# A minibinder against the ribonuclease VapC

This site on the bacterial ribonuclease VapC mixes strand backbone and nonpolar side chains with charges of both signs. A binder has to displace water from that surface while giving any polar group it buries a suitable partner.

Target sequence: MSEPPQAPPRVLLDTSVVLATGISPIPGVQAISVATLAELHFGVLVAKTPEVRAERLRRLSILQRRFDPLPVDDAVADSYGQLAAAVVHAGRQPRRRVLDLLIAATAHAHDASLYTRNENDFEGLEHLIEVVPV

Starting binder, 65 residues: MSRRERRRRLLEEIKERLRAAGFEVVEVEEEEFEDGSVLFTAYVLDKREKRPNWRYTEYIPADEQ

A model of the two together, with the target as the first chain:
Amino acid sequence: MSEPPQAPPRVLLDTSVVLATGISPIPGVQAISVATLAELHFGVLVAKTPEVRAERLRRLSILQRRFDPLPVDDAVADSYGQLAAAVVHAGRQPRRRVLDLLIAATAHAHDASLYTRNENDFEGLEHLIEVVPV
Amino acid sequence: MSRRERRRRLLEEIKERLRAAGFEVVEVEEEEFEDGSVLFTAYVLDKREKRPNWRYTEYIPADEQ
């Protein structure tokens, strides 16, 4: 018995998932945020040894060949305002987690589920975005 | 049916699912491993976007070909 065609879900991978090894394949149509790319560029430049820098650069190069990251455009900026307001409403300070919030805002703007290894970083935002622990 | 023909049909089925979900398939890649398994990768454009920012992969074991 054949099943009807299923539309694959939109999935945004946060930086922790991008850097993970040994995890199960993640389903769906996948993207990353330019904020993840920013984090990886920073990691290359602050590496403490040439060996660590070379490895981080290798990983960054592989990622850049695999993904053309989603930009922080007007829609993502609007989503960021909503998420940051929710953080403030919960009594927290959004400025301590700006890159995480930009990644989450990218997921929100694109109706994508956010895949992360650090789901606690997004606690309190579940009414606005689907957060999937990996 | 030959393995090559089954792969072609599987690829077209994958593309149709992506198109039905509102994506345009811009480019596909195929990587075959020594055990005969294949990894399909599709780079896709959401029609409201300018670039293929989305990536879909599907692994096809050799015994399913």

In the starting model, binder Arg55 on the third strand pairs its backbone with target Gln30. Beside it, binder Trp54 lies across target Arg10, Val29, Gln30, Ala31, Leu70 and His110.

All structures and outcomes here are computed from predicted complexes and their interfaces, not measured. Each design is made from, and compared with, the best sequence so far, which we call the parent sequence.

## The third strand and the loop before it

The first design is L18F/Y56I. Binder Leu18, in the helix, grazes target Pro8 and Val29, while binder Tyr56 rests on target Gly28 and Val29. If these substitutions are made, the binder is predicted to bind much more weakly. No reliable complex emerges, so we cannot tell whether the bulkier helix residue or the lost ring is responsible.

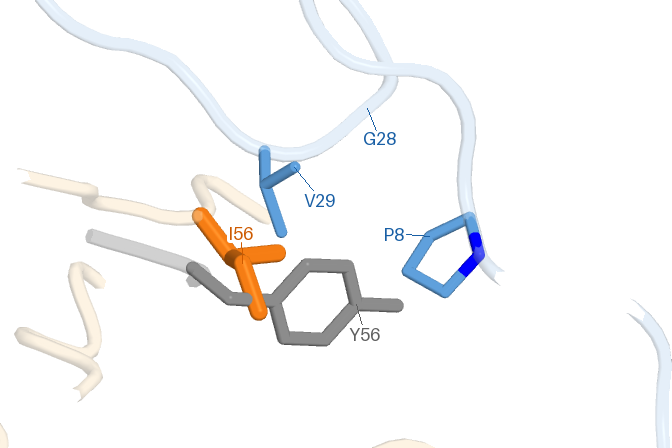
Y56I beside target Pro8, Gly28 and Val29, with the old side chain gray, the new one orange and target residues blue. These views use one predicted model apiece and draw its polar contacts as dashes; the text counts only contacts that most of the models share.

In R17V/A21E/E49K/R55A, binder Arg17 and Ala21 start out facing target residues 6 to 8, Glu49 hydrogen-bonds to target His110, and Arg55 leans on target Arg66 and Phe67. For this variant, predicted affinity falls steeply. The binder has no dependable placement; stripping a large side chain from the paired strand is one of several possible causes.

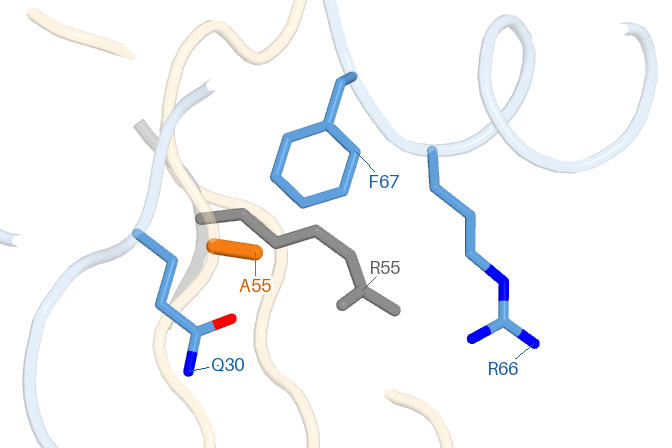
R55A with target Gln30, Arg66 and Phe67.

R48K/R51Y/N53G/D63S changes only loops. Binder Arg51 forms a salt bridge with target Asp68, and Asn53 hydrogen-bonds to the target backbone at Asp68 and Pro69; binder Arg48 and Asp63 have no lasting contacts. The combination is predicted to strongly disfavor complex formation. Without a credible model of the complex, the loss cannot be assigned to any one substitution.

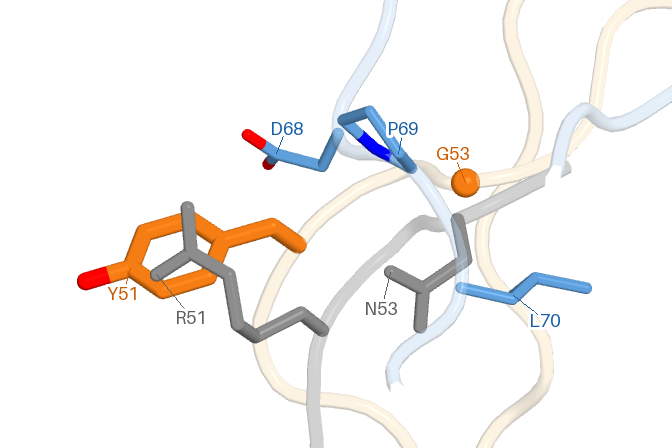
N53G and R51Y with target Asp68, Pro69 and Leu70.

Y43F/N53F replaces the same asparagine and takes the hydroxyl off binder Tyr43, which skims target Arg65 and Arg66. Relative to the parent sequence, the modelled association is much weaker. No bound geometry is well defined, though a phenyl ring may simply be too large for position 53.

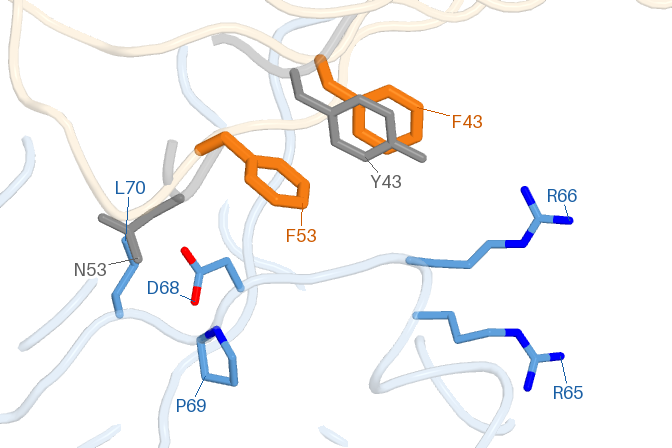
N53F and Y43F with target Arg65, Arg66, Asp68, Pro69 and Leu70.

Y43F/E49T/R55W/Y56F removes the hydroxyls of binder Tyr43 and Tyr56, the carboxylate that bonds to target His110, and the positive charge that binder Arg55 holds near target Arg66. With these substitutions, the binder is expected to bind better, and this becomes the parent sequence.

Binder Trp55 keeps the backbone pairing and spreads its indole over target Leu13, Gln30, Ala31 and Phe67. Binder Phe43 settles against target Arg66 and Phe67, while binder Thr49 and Phe56 make only modest contact. Elsewhere, binder Glu29 gains a salt bridge to target Arg66, and binder Arg48 reaches target Ala109 and His110. Exchanging charge repulsion for nonpolar burial at position 55 is a plausible reason, although this design does not isolate it.

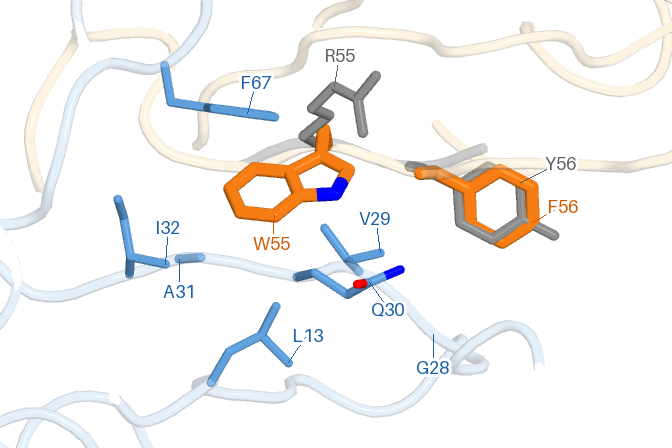
R55W and Y56F with target Leu13, Gly28, Val29, Gln30, Ala31, Ile32 and Phe67.

Next is F43Y/R51K/F56Y/E58D. In the parent, Phe43 touches target Arg66 and Phe67, Arg51 pairs with target Asp68, Phe56 covers target Gly28, and Glu58 has no steady partner. Computed affinity for this variant falls. Binder Tyr56 adds contact with target Val29, but Tyr43 loses target Arg66, and Lys51 touches target Asp68 without a salt bridge. Those losses may outweigh the gain.

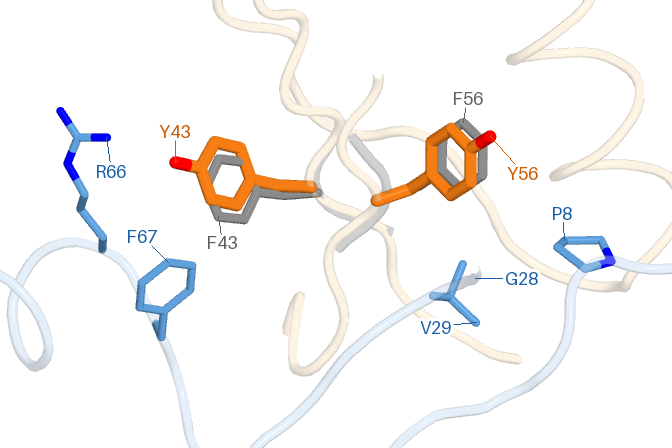
F56Y and F43Y with target Pro8, Gly28, Val29, Arg66 and Phe67.

R51Y/N53G replaces the arginine that pairs with target Asp68 and the asparagine that bonds to the nearby target backbone. The pair is predicted to favor complex formation, and it is carried forward.

Binder Tyr51 now lies along target Leu70, Pro71, Asp73 and His110, hydrogen-bonding to Asp73. Binder Gly53 hardly touches the target, but its flexibility may let the loop present that ring. Binder Arg48 also shifts into a salt bridge with target Asp111. The same pair fared badly alongside R48K/D63S in the starting sequence, so its value appears to depend on context.

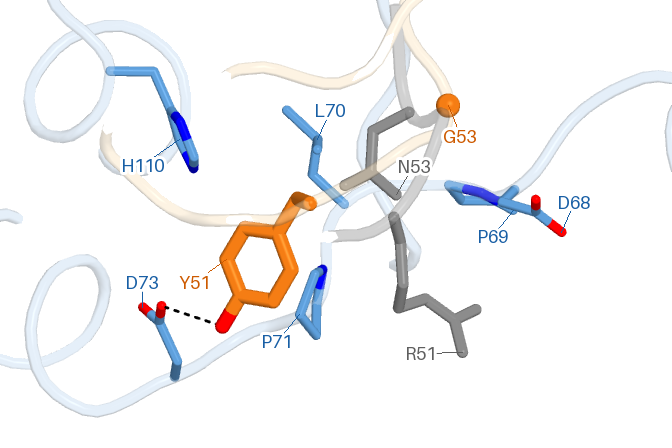
R51Y and N53G with target Asp68, Pro69, Leu70, Pro71, Asp73 and His110.

## The aromatic sheet face and its neighbors

F43W/W54I enlarges binder Phe43, which sits on target Phe67, and shrinks binder Trp54, which spans the target from Arg10 to Leu70 and His110. Relative to the parent sequence, this greatly weakens the predicted association. The complex is no longer well defined. Isoleucine probably cannot cover what the indole does, though crowding at position 43 could contribute.

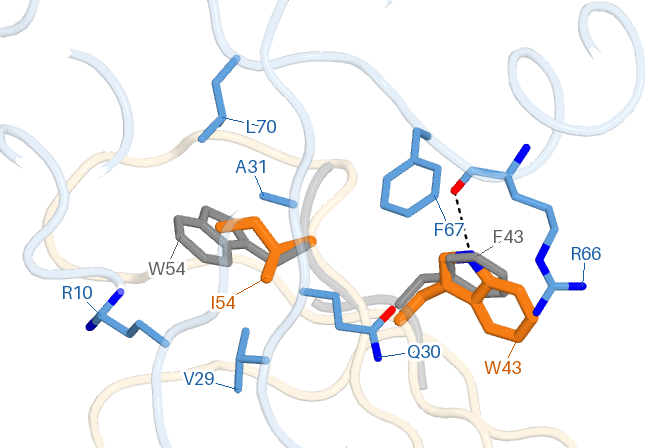
W54I and F43W with target Arg10, Val29, Gln30, Ala31, Arg66, Phe67 and Leu70.

In R17P/V44E, the original Arg17 brushes target Gln6 and Pro8, and Val44 just reaches target Val29. If both are replaced, the binder is expected to bind far worse. It finds no convincing position, and such light contacts hardly explain why. Proline in a helix, or charge at a nonpolar strand position, may disturb the binder's own fold.

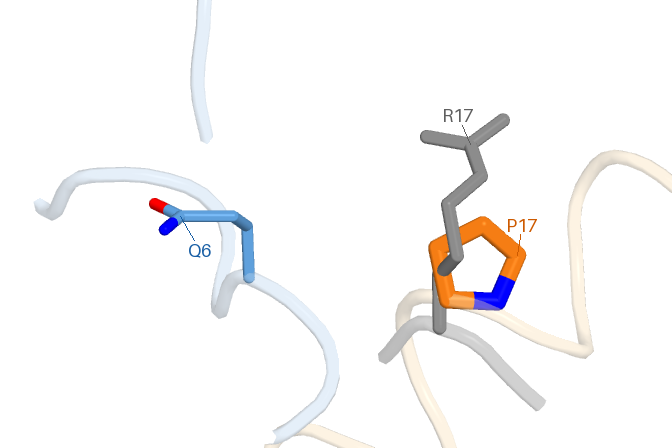
R17P with target Gln6.

R48K/W55R alters binder Arg48, which bonds to target Asp111 and the His110 backbone, and binder Trp55, which covers target Leu13, Ala31 and Phe67. For this variant, predicted affinity drops. Binder Arg55 keeps the strand pairing and bonds to the backbone of target Arg66, but gives up target Leu13 and Ala31. Binder Lys48 scarcely reaches target Asp111, and Phe43 leaves target Phe67. Lost nonpolar burial seems a likely cost.

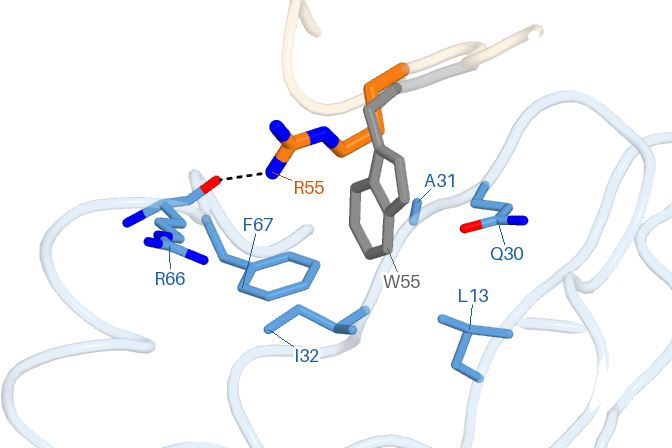
W55R with target Leu13, Gln30, Ala31, Ile32, Arg66 and Phe67.

F43H/R48K combines the same lysine with a change to the ring resting on target Phe67. In the prediction, it leaves complex formation essentially unaffected, and the parent sequence stays. Binder His43 keeps the ring contact, while Lys48 again lacks the salt bridge. That bridge therefore looks dispensable, which points to W55R as the main cost in the preceding design.

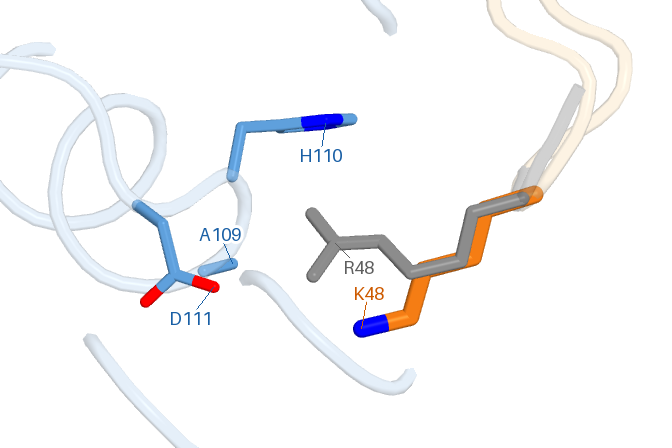
R48K with target Ala109, His110 and Asp111.

F23M/W54L makes aliphatic residues of binder Phe23 and Trp54, which both lie against target Arg10 and Val29. Compared with the parent sequence, the computed association is far weaker. No trustworthy arrangement results. As with isoleucine at position 54, the missing indole is a reasonable suspect, but again a second substitution clouds the comparison.

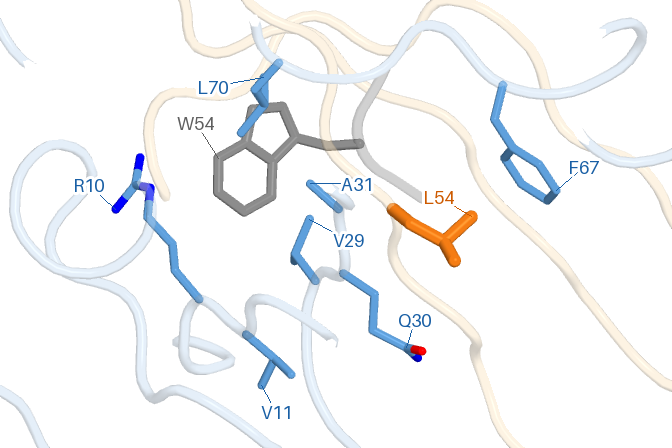
W54L, laid onto the parent's pose, with target Arg10, Val11, Val29, Gln30, Ala31, Phe67 and Leu70.

## The loops and the helix

G53R/I60V adds a side chain at binder Gly53, lightly in touch with target Gln30, Ala31 and Asp68, and trims binder Ile60, which has no steady contact. With these changes, the binder is predicted to bind much worse. Binder Arg53 does gain a salt bridge to target Asp68 and a hydrogen bond to the target's Arg66 backbone. However, the loop's other contacts rearrange: Tyr51 loses target Leu70, Thr49 loses target His110, and Arg48 loses its bridge to target Asp111. The new polar bonds apparently do not repay the poorer fit of the loop.

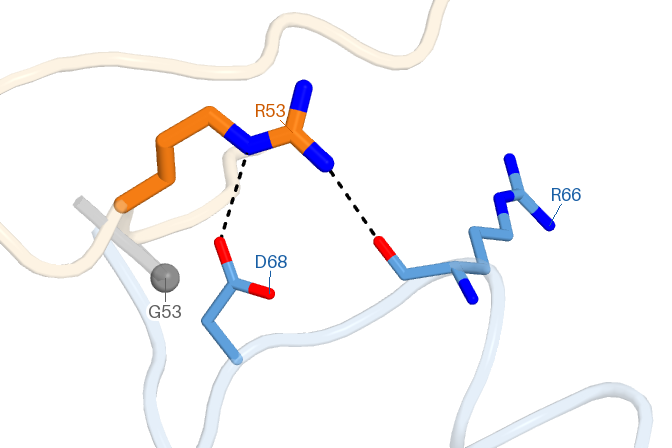
G53R with target Arg66 and Asp68.

A21E/R48F changes binder Ala21, which abuts target Pro8, and the arginine paired with target Asp111. Modelled affinity for this variant falls sharply. The binder cannot be placed with confidence. Both designs containing Glu21 behave this way, suggesting that a carboxylate suits this close approach poorly, though neither tests it alone.

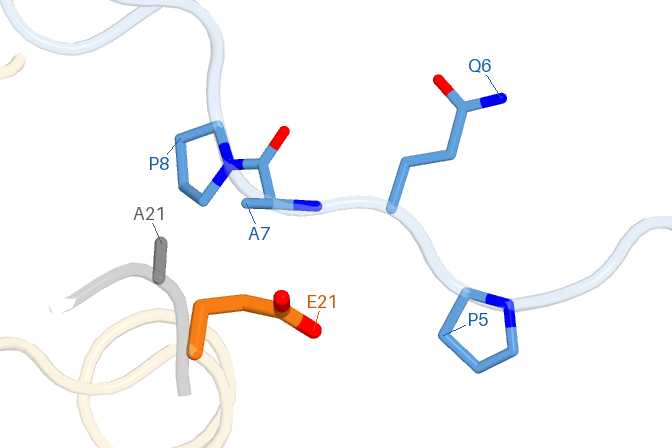
A21E with target Pro5, Gln6, Ala7 and Pro8.

A21G/Y59H removes the methyl group against target Pro8 and replaces binder Tyr59, which has no regular target partner. This is predicted to favor complex formation, and it becomes the parent sequence. Binder Gly21 only grazes target Ala7 and Arg10, while binder Ala20 now meets target Pro5. Less bulk may let the target's N-terminal segment settle along the helix, but an indirect effect of His59 remains possible.

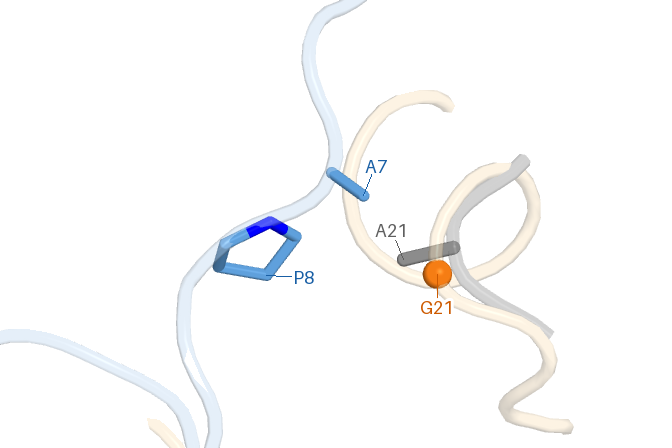
A21G with target Ala7 and Pro8.

R9E/A62L changes binder Arg9 in the helix and Ala62 in a loop, neither in steady contact with the target. Relative to the parent sequence, the predicted association is about the same, and the substitutions are not kept. The new residues also stay clear of the target, presumably why even a charge reversal is tolerated.

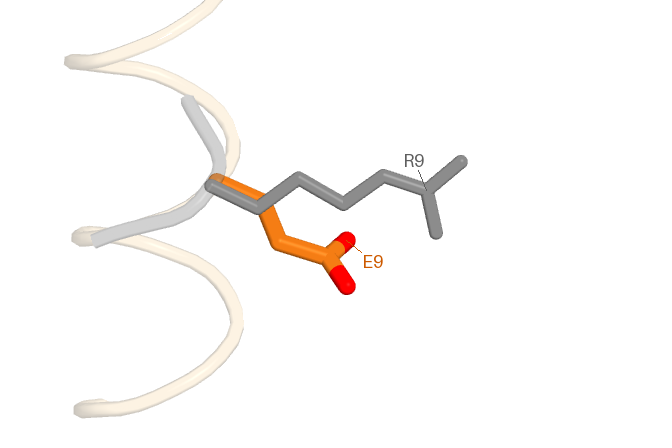
R9E, with no target residue close enough to be drawn.

In E16M/L18Y/E29Q/D46P, the original Glu16 skims target Pro5, and Leu18 skims target Pro8 and Val29. Binder Glu29 and Asp46 form salt bridges with target Arg66 and Arg10, respectively. If all four are replaced, binding is expected to be far weaker. No reliable complex is found; lost charge pairing, proline in a strand and another aromatic at position 18 are all candidate causes.

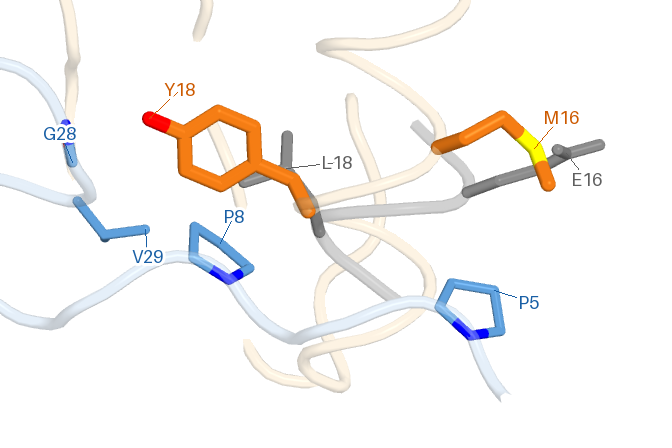
L18Y and E16M with target Pro5, Pro8, Gly28 and Val29.

## The whole interface

The best design carries A21G/Y43F/E49T/R51Y/N53G/R55W/Y56F/Y59H. It is predicted to bind far better than the starting binder, with a confidently modelled interface.

Final sequence: MSRRERRRRLLEEIKERLRAGGFEVVEVEEEEFEDGSVLFTAFVLDKRTKYPGWWFTEHIPADEQ

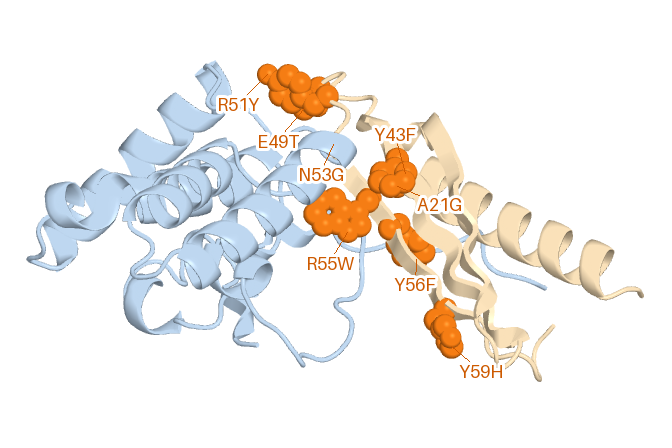
The final complex, with the target pale blue, the binder pale orange and side chains that differ from the start as orange spheres.

The predictions favor a binder strand that pairs with target Gln30 and carries broad aromatic side chains: Trp54 toward target Val29, Leu70 and His110, Trp55 toward target Leu13 and Phe67, and Phe56 over target Pro8, Gly28 and Val29. In the preceding loop they favor Tyr51, bonded to target Asp73, together with Gly53. Around this center, the best design keeps Phe23 against target Arg10 and Val29, a modest ring at binder position 43, a minimal residue at 21, and acids at 29 and 46 facing the target's arginines.

They disfavor aliphatic replacements for binder Trp54, arginine at 55, bulk at 53, glutamate at 21, aromatics at 18 and proline within the helix or sheet. Because every substitution came with others, each of these preferences is an inference from combinations.